# Side-chain replacements in a nanobody against a DinB superfamily protein

The target is a DinB superfamily protein from the Bacteroidota/Chlorobiota group: MCSETEGKPIKLTKKGLIVNTPLIAQFDLHHRLYNNVLEDFTDEETNRRLHEDTKMNHVKYLAGHILNSQYGIAQLANASSVEPKWNDLFAGAGQSEAKDNFDYPSIDIIKDEWNTIHNPIRNKLETLTPDFLSNTPPAPMDEFAESRGELWAFLNHHIAYHIGQIGILRRGFGKAPMSFE

The starting nanobody, numbered sequentially along its chain: EVQLVESGGGVVQPGRSLRLSCAASGFIVKYYSMHWVRQAPGKGLEWIGNIWFDGKTNYNPSLKSLVTISRDDSTNTLYLQMNSLRAEDTAIYYCARAIYDYFFGKLLGSYLAYWGKGTLVTVSS

The two are predicted to dock like this:
């Protein structure tokens, strides 16, 4: 139980509001998997390339890049209390790609931000209605998806995609497979 | 809270140099793209240039030979060095932090979301 959730029986109004339940389930899973996949990395290891191939990102960059996708979920949900950090640093091609010998924020600072923004975003996601999710995403995201729900599903996929890339890097560095717990 | 405070403006003679400062608080400057913009009396905004998180700079081609943008990471401060000042350089000078909207590695757009109050530079004999 119980309750261990404690005095919080299953809120059956959730049945009338469950249109977003699978997306929230993925969001919650990704929160755990992000922490799991980053386990046992030292900060120095996260800046290290697995191979000299300059097209392969390192763990530090991937961790920050996933965080950018989480800010995207905050934006589509109008979670205005969440302010993006380091957008330019981890945003991707052109000005933002994995760099060697760069003074990135430590992996612990990045993980702390990931963990800090989870609840504010999740609380907002729980309130989203089917009508809201059917609306066009905020500009400029409206160029990539016809609805907020589609964008949310896509951002969940993008997060899982990059968690998988970190999982491969774990194996390349000789570390245990990520936990799914 | 994000704050940007410009300083170093004032009255200067034509031909002289001036360095403006922008003190930032509430965020670490080196992790963001920072911009200088000016507005001459009765005119629109004119972009001067930016400095990227990795230290690379870009400048308005019309101003490139006259300005240098730099930053001091230890003091979290952005600078604009202006040389050979002319009367047409009279303006309010602003520093700003950009927001770059990315989606799957594509830059969808950018805008200057956080601005200082500006510092007035008057170039006159």
């Amino acid at each position: 139980m119980c309750s261990e959730t404690e005095g919080k029986p299953i809120k059956l109004t959730k049945k009338g509001l469950i249109v977003n339940t699978p997306l929230i389930a993925q969001f919650d899973l990704h929160h755990r998997l992000y922490n799991n996949v980053l386990e046992d990395f030292t900060d120095e290891e996260t800046n290290r390339r697995l191979h000299e191939d300059t097209k392969m990102n390192h763990v530090k960059y991937l961790a920050g890049h996933i965080l950018n996708s989480q800010y995207g979920i905050a934006q589509l949900a109008n979670a205005s209390s969440v302010e993006p950090k380091w957008n330019d640093l981890f945003a991707g091609a052109g000005q933002s790609e994995a760099k060697d010998n760069f003074d990135y924020p430590s992996i612990d600072i990045i993980k702390d931000e990931w963990n800090t923004i989870h609840n504010p975003i999740r609380n907002k996601l729980e309130t989203l209605t089917p009508d809201f999710l059917s609306n066009t995403p905020p500009a400029p995201m409206d160029e990539f998806a016809e609805s907020r729900g589609e964008l949310w599903a896509f951002l969940n996929h993008h997060i899982a995609y990059h968690i998988g890339q970190i999982g491969i890097l774990r194996r390349g560095f000789g570390k245990a497979p990520m936990s799914f717990e | 809270e994000v704050q940007l405070v410009e300083s170093g403006g004032g009255v200067v003679q034509p031909g002289r140099s001036l360095r403006l400062s922008c003190a930032a608080s509430g965020f670490i400057v080196k992790y963001y793209s920072m911009h200088w913009v000016r507005q001459a009396p009765g005119k629109g905004l004119e972009w001067i240039g930016n400095i990227w998180f990795d230290g690379k700079t870009n400048y308005n081609p019309s101003l490139k030979s006259l300005v240098t943008i730099s930053r001091d990471d230890s003091t979290n401060t952005l600078y604009l060095q202006m040389n050979s000042l002319r009367a047409e350089d009279t303006a309010i000078y602003y520093c700003a932090r950009a927001i770059y909207d990315y989606f799957f590695g594509k830059l969808l757009g950018s805008y200057l979301a956080y601005w200082g109050k500006g510092t007035l530079v008057t170039v006159s004999s």

All structures here, and the binding outcomes drawn from them, are computed rather than measured.

Step 1. The starting nanobody is the first working design, and S33N lengthens a polar side chain in its CDR1. The binder has no reliable placement on the target, so Ser33 has no assignable contacts. As a variant of the working design, S33N is predicted to bind about equally well. Its placement is still uncertain, and Ser33 stays.

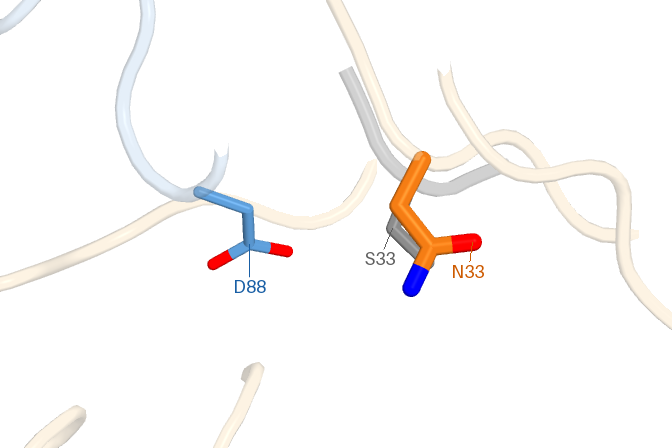
S33N beside target Asp88, with the old side chain gray, the new one orange and the target blue. The close-ups each come from a single predicted structure, whose polar contacts are dashed; the text counts only contacts that most of the models share.

Step 2. Y31F/Y32M removes a hydroxyl from one CDR1 tyrosine and swaps the next for flexible methionine; neither has known partners. This pair is flagged in the predictions as probably looser than the working design. No dependable binding geometry emerges to explain why.

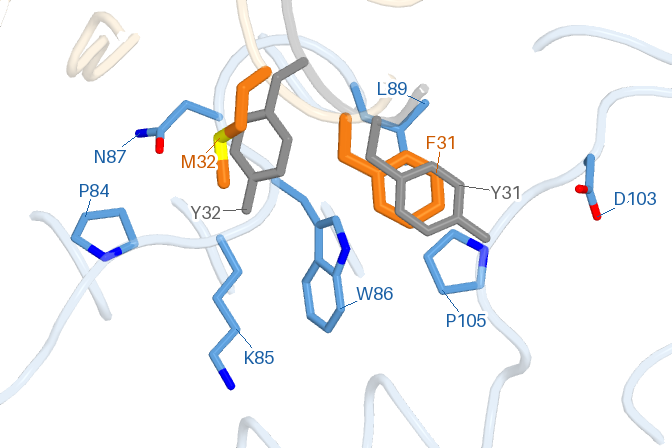
Y31F/Y32M with target residues including Trp86, Leu89 and Asp103.

Step 3. K30E/L108S reverses a CDR1 charge and makes a CDR3 leucine small and polar, again without known contacts. The computed interface is likely worse than that of the working design. The variant's position remains unresolved, and neither replacement can be blamed alone.

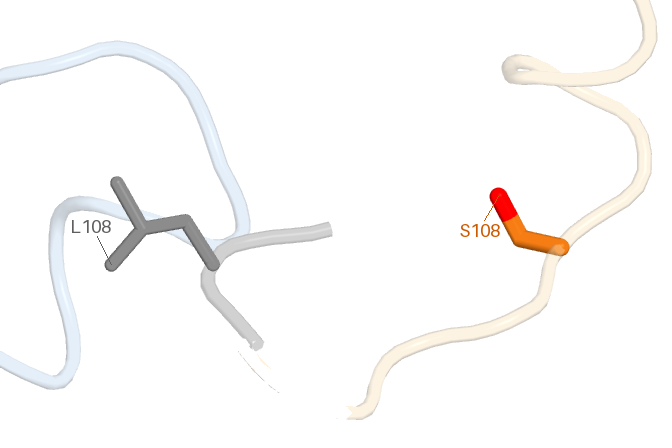
L108S, with the old binder laid onto the new pose and no target residue near enough to draw.

Step 4. D54L exchanges a CDR2 aspartate, its partners unknown, for a hydrophobic residue of similar size. With D54L, the modelled binder appears to hold the target less tightly. The complex is too uncertain to supply a reason.

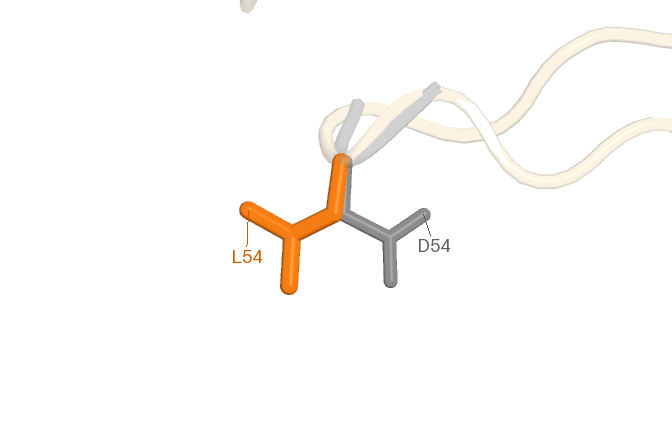
D54L, with the old binder superimposed on the new pose and no target residue within drawing range.

Step 5. Y31V trades the ring of binder Tyr31, still unplaced, for a short branched side chain. I read the prediction as a loss for binding. A large residue may matter here, though no trustworthy contacts support that inference. The starting sequence remains the working design.

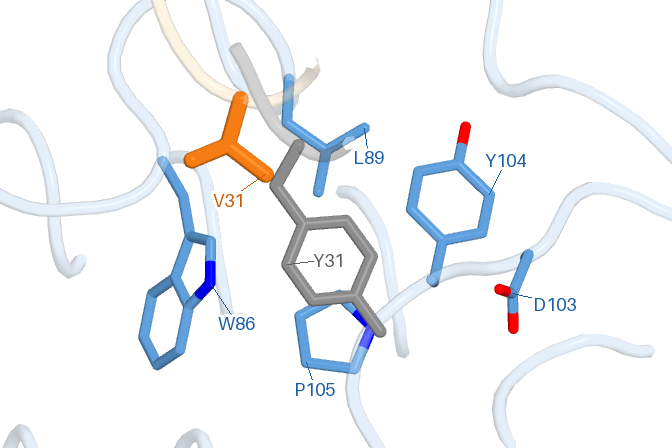
Y31V with target Trp86, Leu89, Asp103, Tyr104 and Pro105.

Step 6. D101W/F103L replaces two CDR3 residues with no established contacts. In this variant, the predicted interaction is greatly strengthened, and it becomes the working design. The binder now has a defined position: its Trp101 lies against target Tyr71, Gln75 and Pro84, and its Leu103 against target Phe144 and Leu155. Burying nonpolar surface probably anchors the loop, although the two contributions cannot be separated.

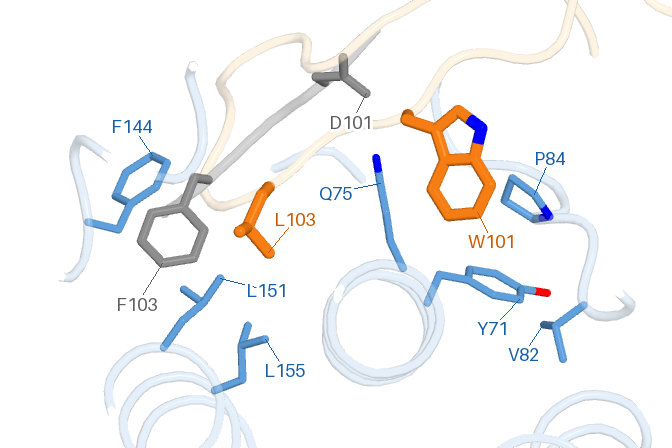
D101W/F103L with target residues including Tyr71, Gln75, Pro84, Phe144 and Leu155.

Step 7. W101L/F104Y shrinks that tryptophan and adds a hydroxyl to binder Phe104, which sits among target Phe144, Phe154, Leu155 and His158. As a variant of the working design, it is predicted to be a weaker binder and is set aside. Leu101 reaches only target Gln75, and Tyr104 only target Phe154 and His158. Thinner hydrophobic packing at either position could be responsible, despite some new contacts elsewhere.

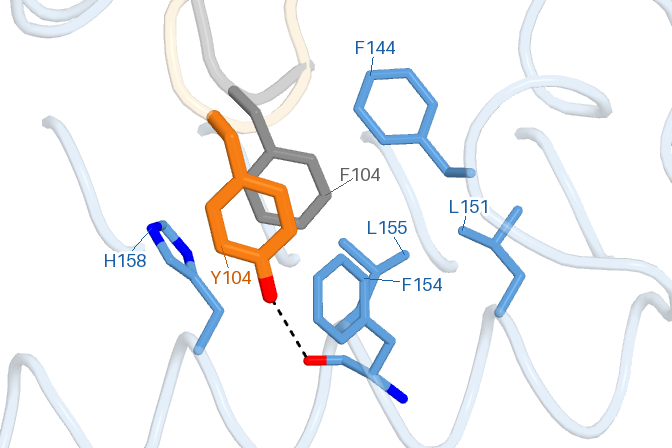
F104Y with target Phe144, Leu151, Phe154, Leu155 and His158.

Step 8. L108T puts a smaller, hydroxyl-bearing residue where binder Leu108 rests on target Pro140 and Met141. The prediction flags it as probably tighter, and it joins the working design. Thr108 keeps that packing and forms both side-chain and backbone hydrogen bonds with target Gln75, so it seems suited to a border between polar and nonpolar surface. Elsewhere, binder Tyr31, Tyr102 and Leu103 gain contacts with target Asp103, Asp88 and Met141, respectively.

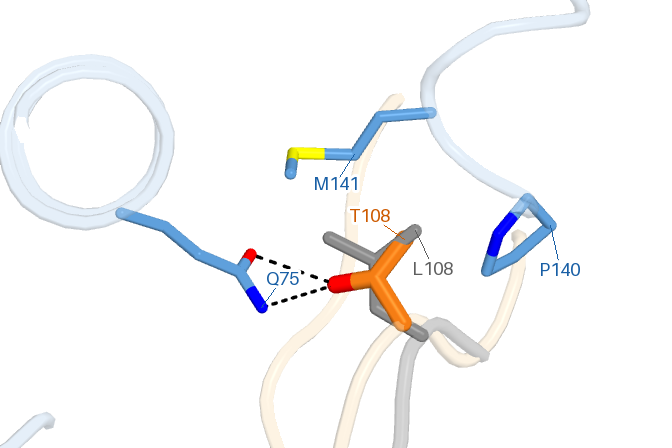
L108T with target Gln75, Pro140 and Met141.

Step 9. Y100H alters a CDR3 residue whose only contact is a backbone hydrogen bond to target Asn87. The computed interface is likely better than that of the working design, so the replacement is carried forward. His100 retains that bond while touching and hydrogen bonding to target Asp88. Its compact ring probably places a donor closer to the carboxylate than tyrosine can.

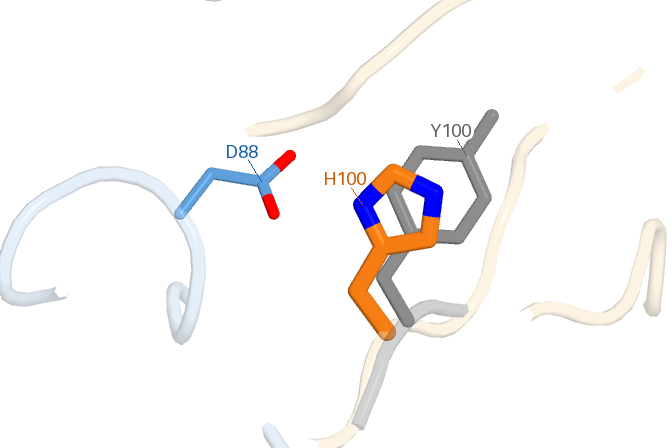
Y100H beside target Asp88.

Step 10. T108G removes the binder side chain that bonds to target Gln75 and leans on Pro140 and Met141. With T108G, the modelled binder appears to bind far less tightly. Gly108 only grazes target Pro140, while binder Leu103 and Lys106 lose packing with target Gly72 and Glu143. Threonine, which stays, may steady the surrounding loop as well as make its own contacts.

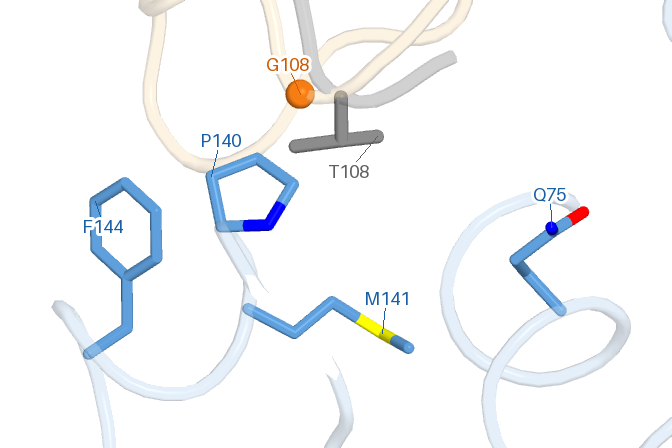
T108G with target Gln75, Pro140, Met141 and Phe144.

Step 11. S33L/L103K changes binder Ser33, whose backbone bonds to target Asp88, and binder Leu103, now nestled among target Gly72, Met141, Phe144, Leu151 and Leu155. As I see it, the predicted result is a large loss, and the pair is dropped. The binder can no longer be placed reliably. A charge in that hydrophobic patch is a plausible cause, but the bulkier Leu33 may contribute.

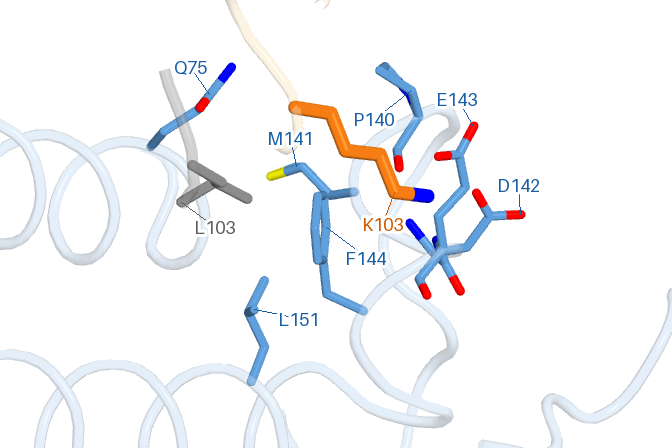
L103K, with the variant laid onto the earlier design's pose, near target residues including Met141, Phe144 and Leu151.

Step 12. Y114N shortens a CDR3 tyrosine that touches and hydrogen bonds to target Glu83. In this variant, the predicted interaction is roughly preserved, and the working design is unchanged. Asn114 makes no lasting target contact, which suggests that the tyrosine contributes little, perhaps because binder Arg97 also engages Glu83.

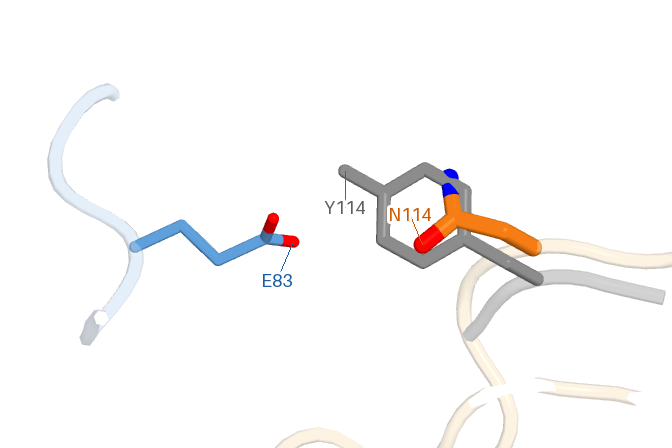
Y114N beside target Glu83.

Step 13. K30Y replaces the binder lysine that forms a salt bridge with target Asp103. As a variant of the working design, it is expected to be about as effective. Tyr30 hydrogen bonds to target Asp103 and lies against it and Phe102, plausibly making up for the lost charge pair. Lys30 is retained.

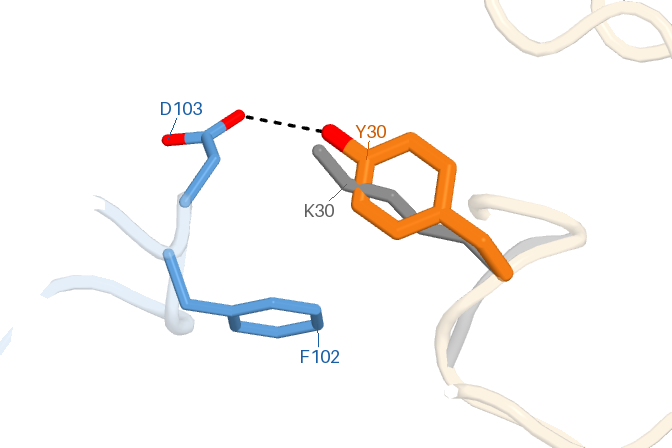
K30Y with target Phe102 and Asp103.

Step 14. Y102L removes the ring and hydroxyl of binder Tyr102, which contacts target Asn87, Asp88 and Ala91 and hydrogen bonds to Asp88. The prediction flags it as probably much looser, so tyrosine stays. Leu102 touches the same residues without the hydrogen bond, and neighboring Leu103 loses target Gly72, Met141 and Leu151. The tyrosine may therefore help seat its neighbor.

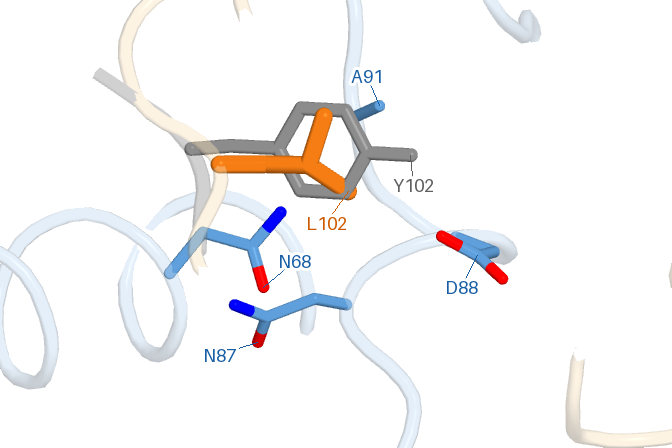
Y102L with target Asn68, Asn87, Asp88 and Ala91.

Step 15. W101Y puts a smaller aromatic where binder Trp101 meets target Tyr71, Gln75 and Pro84. The computed interface is likely on a par with that of the working design, which keeps Trp101. Tyr101 holds the same partners and adds a hydrogen bond to the backbone of target Val82. Either ring apparently spans a surface that leucine, in step 7, covers only partly.

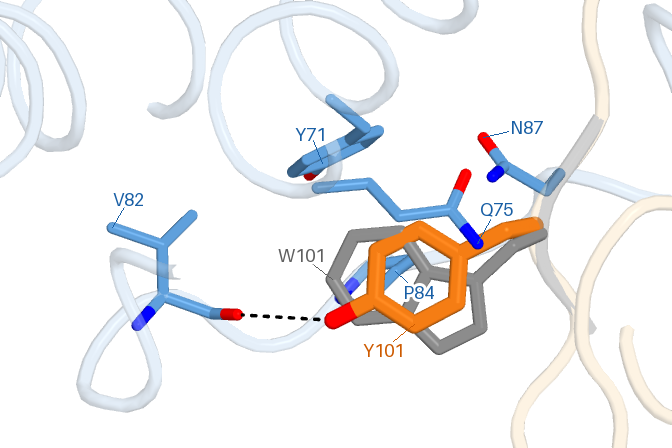
W101Y with target Tyr71, Gln75, Val82, Pro84 and Asn87.

Step 16. F104W/T108A enlarges the binder ring facing target Phe144, Phe154, Leu155 and His158, and trims the threonine bonded to target Gln75. With both, the modelled binder appears to bind less tightly, and neither is kept. Trp104 exchanges target Leu155 for Leu151, while Ala108 loses the hydrogen bond and scarcely reaches the surface. The neighboring contacts lost in step 10 disappear again, which points toward position 108 without clearing the tryptophan.

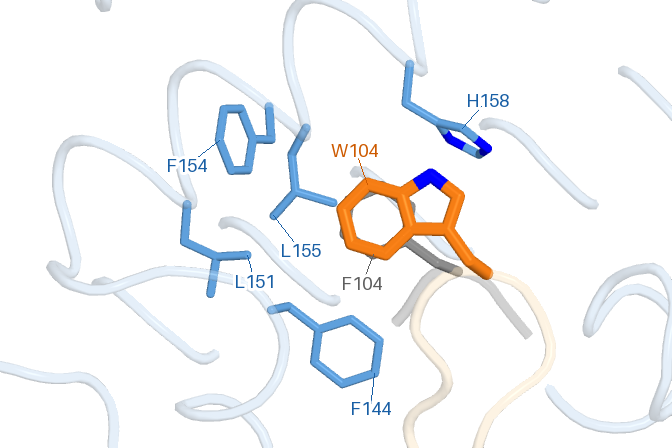
F104W with target Phe144, Leu151, Phe154, Leu155 and His158.

Step 17. Y32F/I99L takes the hydroxyl from binder Tyr32, beside target Trp86, and shifts the branch point of binder Ile99, beside target Glu83 and Pro84. I read the prediction as a large loss, and the working design stands. Both new residues keep the old partners, Phe32 adds target Lys85, and binder Leu103 loses target Gly72. These small shifts do not explain so large a drop.

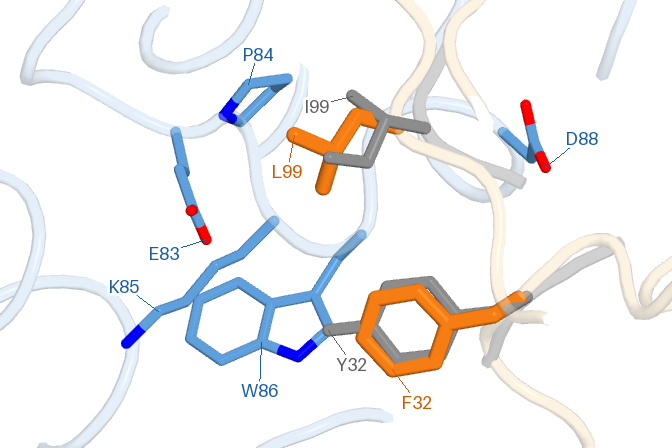
Y32F/I99L with target Glu83, Pro84, Lys85, Trp86 and Asp88.

The best design overall carries Y100H/D101W/F103L/L108T and is predicted to bind far better than the start: EVQLVESGGGVVQPGRSLRLSCAASGFIVKYYSMHWVRQAPGKGLEWIGNIWFDGKTNYNPSLKSLVTISRDDSTNTLYLQMNSLRAEDTAIYYCARAIHWYLFGKLTGSYLAYWGKGTLVTVSS

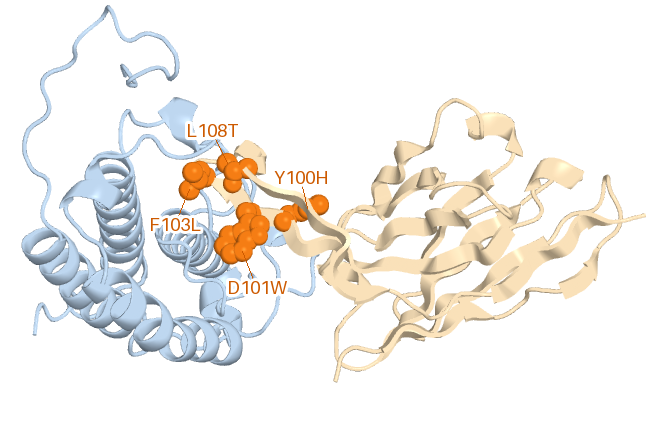
The final complex, with the target pale blue, the binder pale orange and side chains that differ from the start as orange spheres.

The predictions favor a CDR3 that covers the target's nonpolar helical surface and hydrogen bonds along its edges. For packing, they favor tryptophan or tyrosine at binder position 101, against target Tyr71, Gln75 and Pro84, with Leu103 and Phe104 in the patch around target Phe144 and Leu155. For the edges, they favor side chains that both pack and donate a hydrogen bond: His100 and Tyr102 toward target Asp88, and Thr108 toward target Gln75.

Outside CDR3, the binder's aromatic Tyr31, Tyr32, Trp52 and Phe53 cover the target region around Trp86, Asp88 and Leu89 in the model. Binder positions 30 and 114 look more forgiving, accepting tyrosine and asparagine respectively.

The clearest things the predictions disfavor in the binder are glycine at 108 and leucine at 102. Paired replacements also suggest avoiding a charge at 103, a smaller aliphatic residue at 101, a larger or more polar ring at 104, and the seemingly conservative combination Y32F/I99L.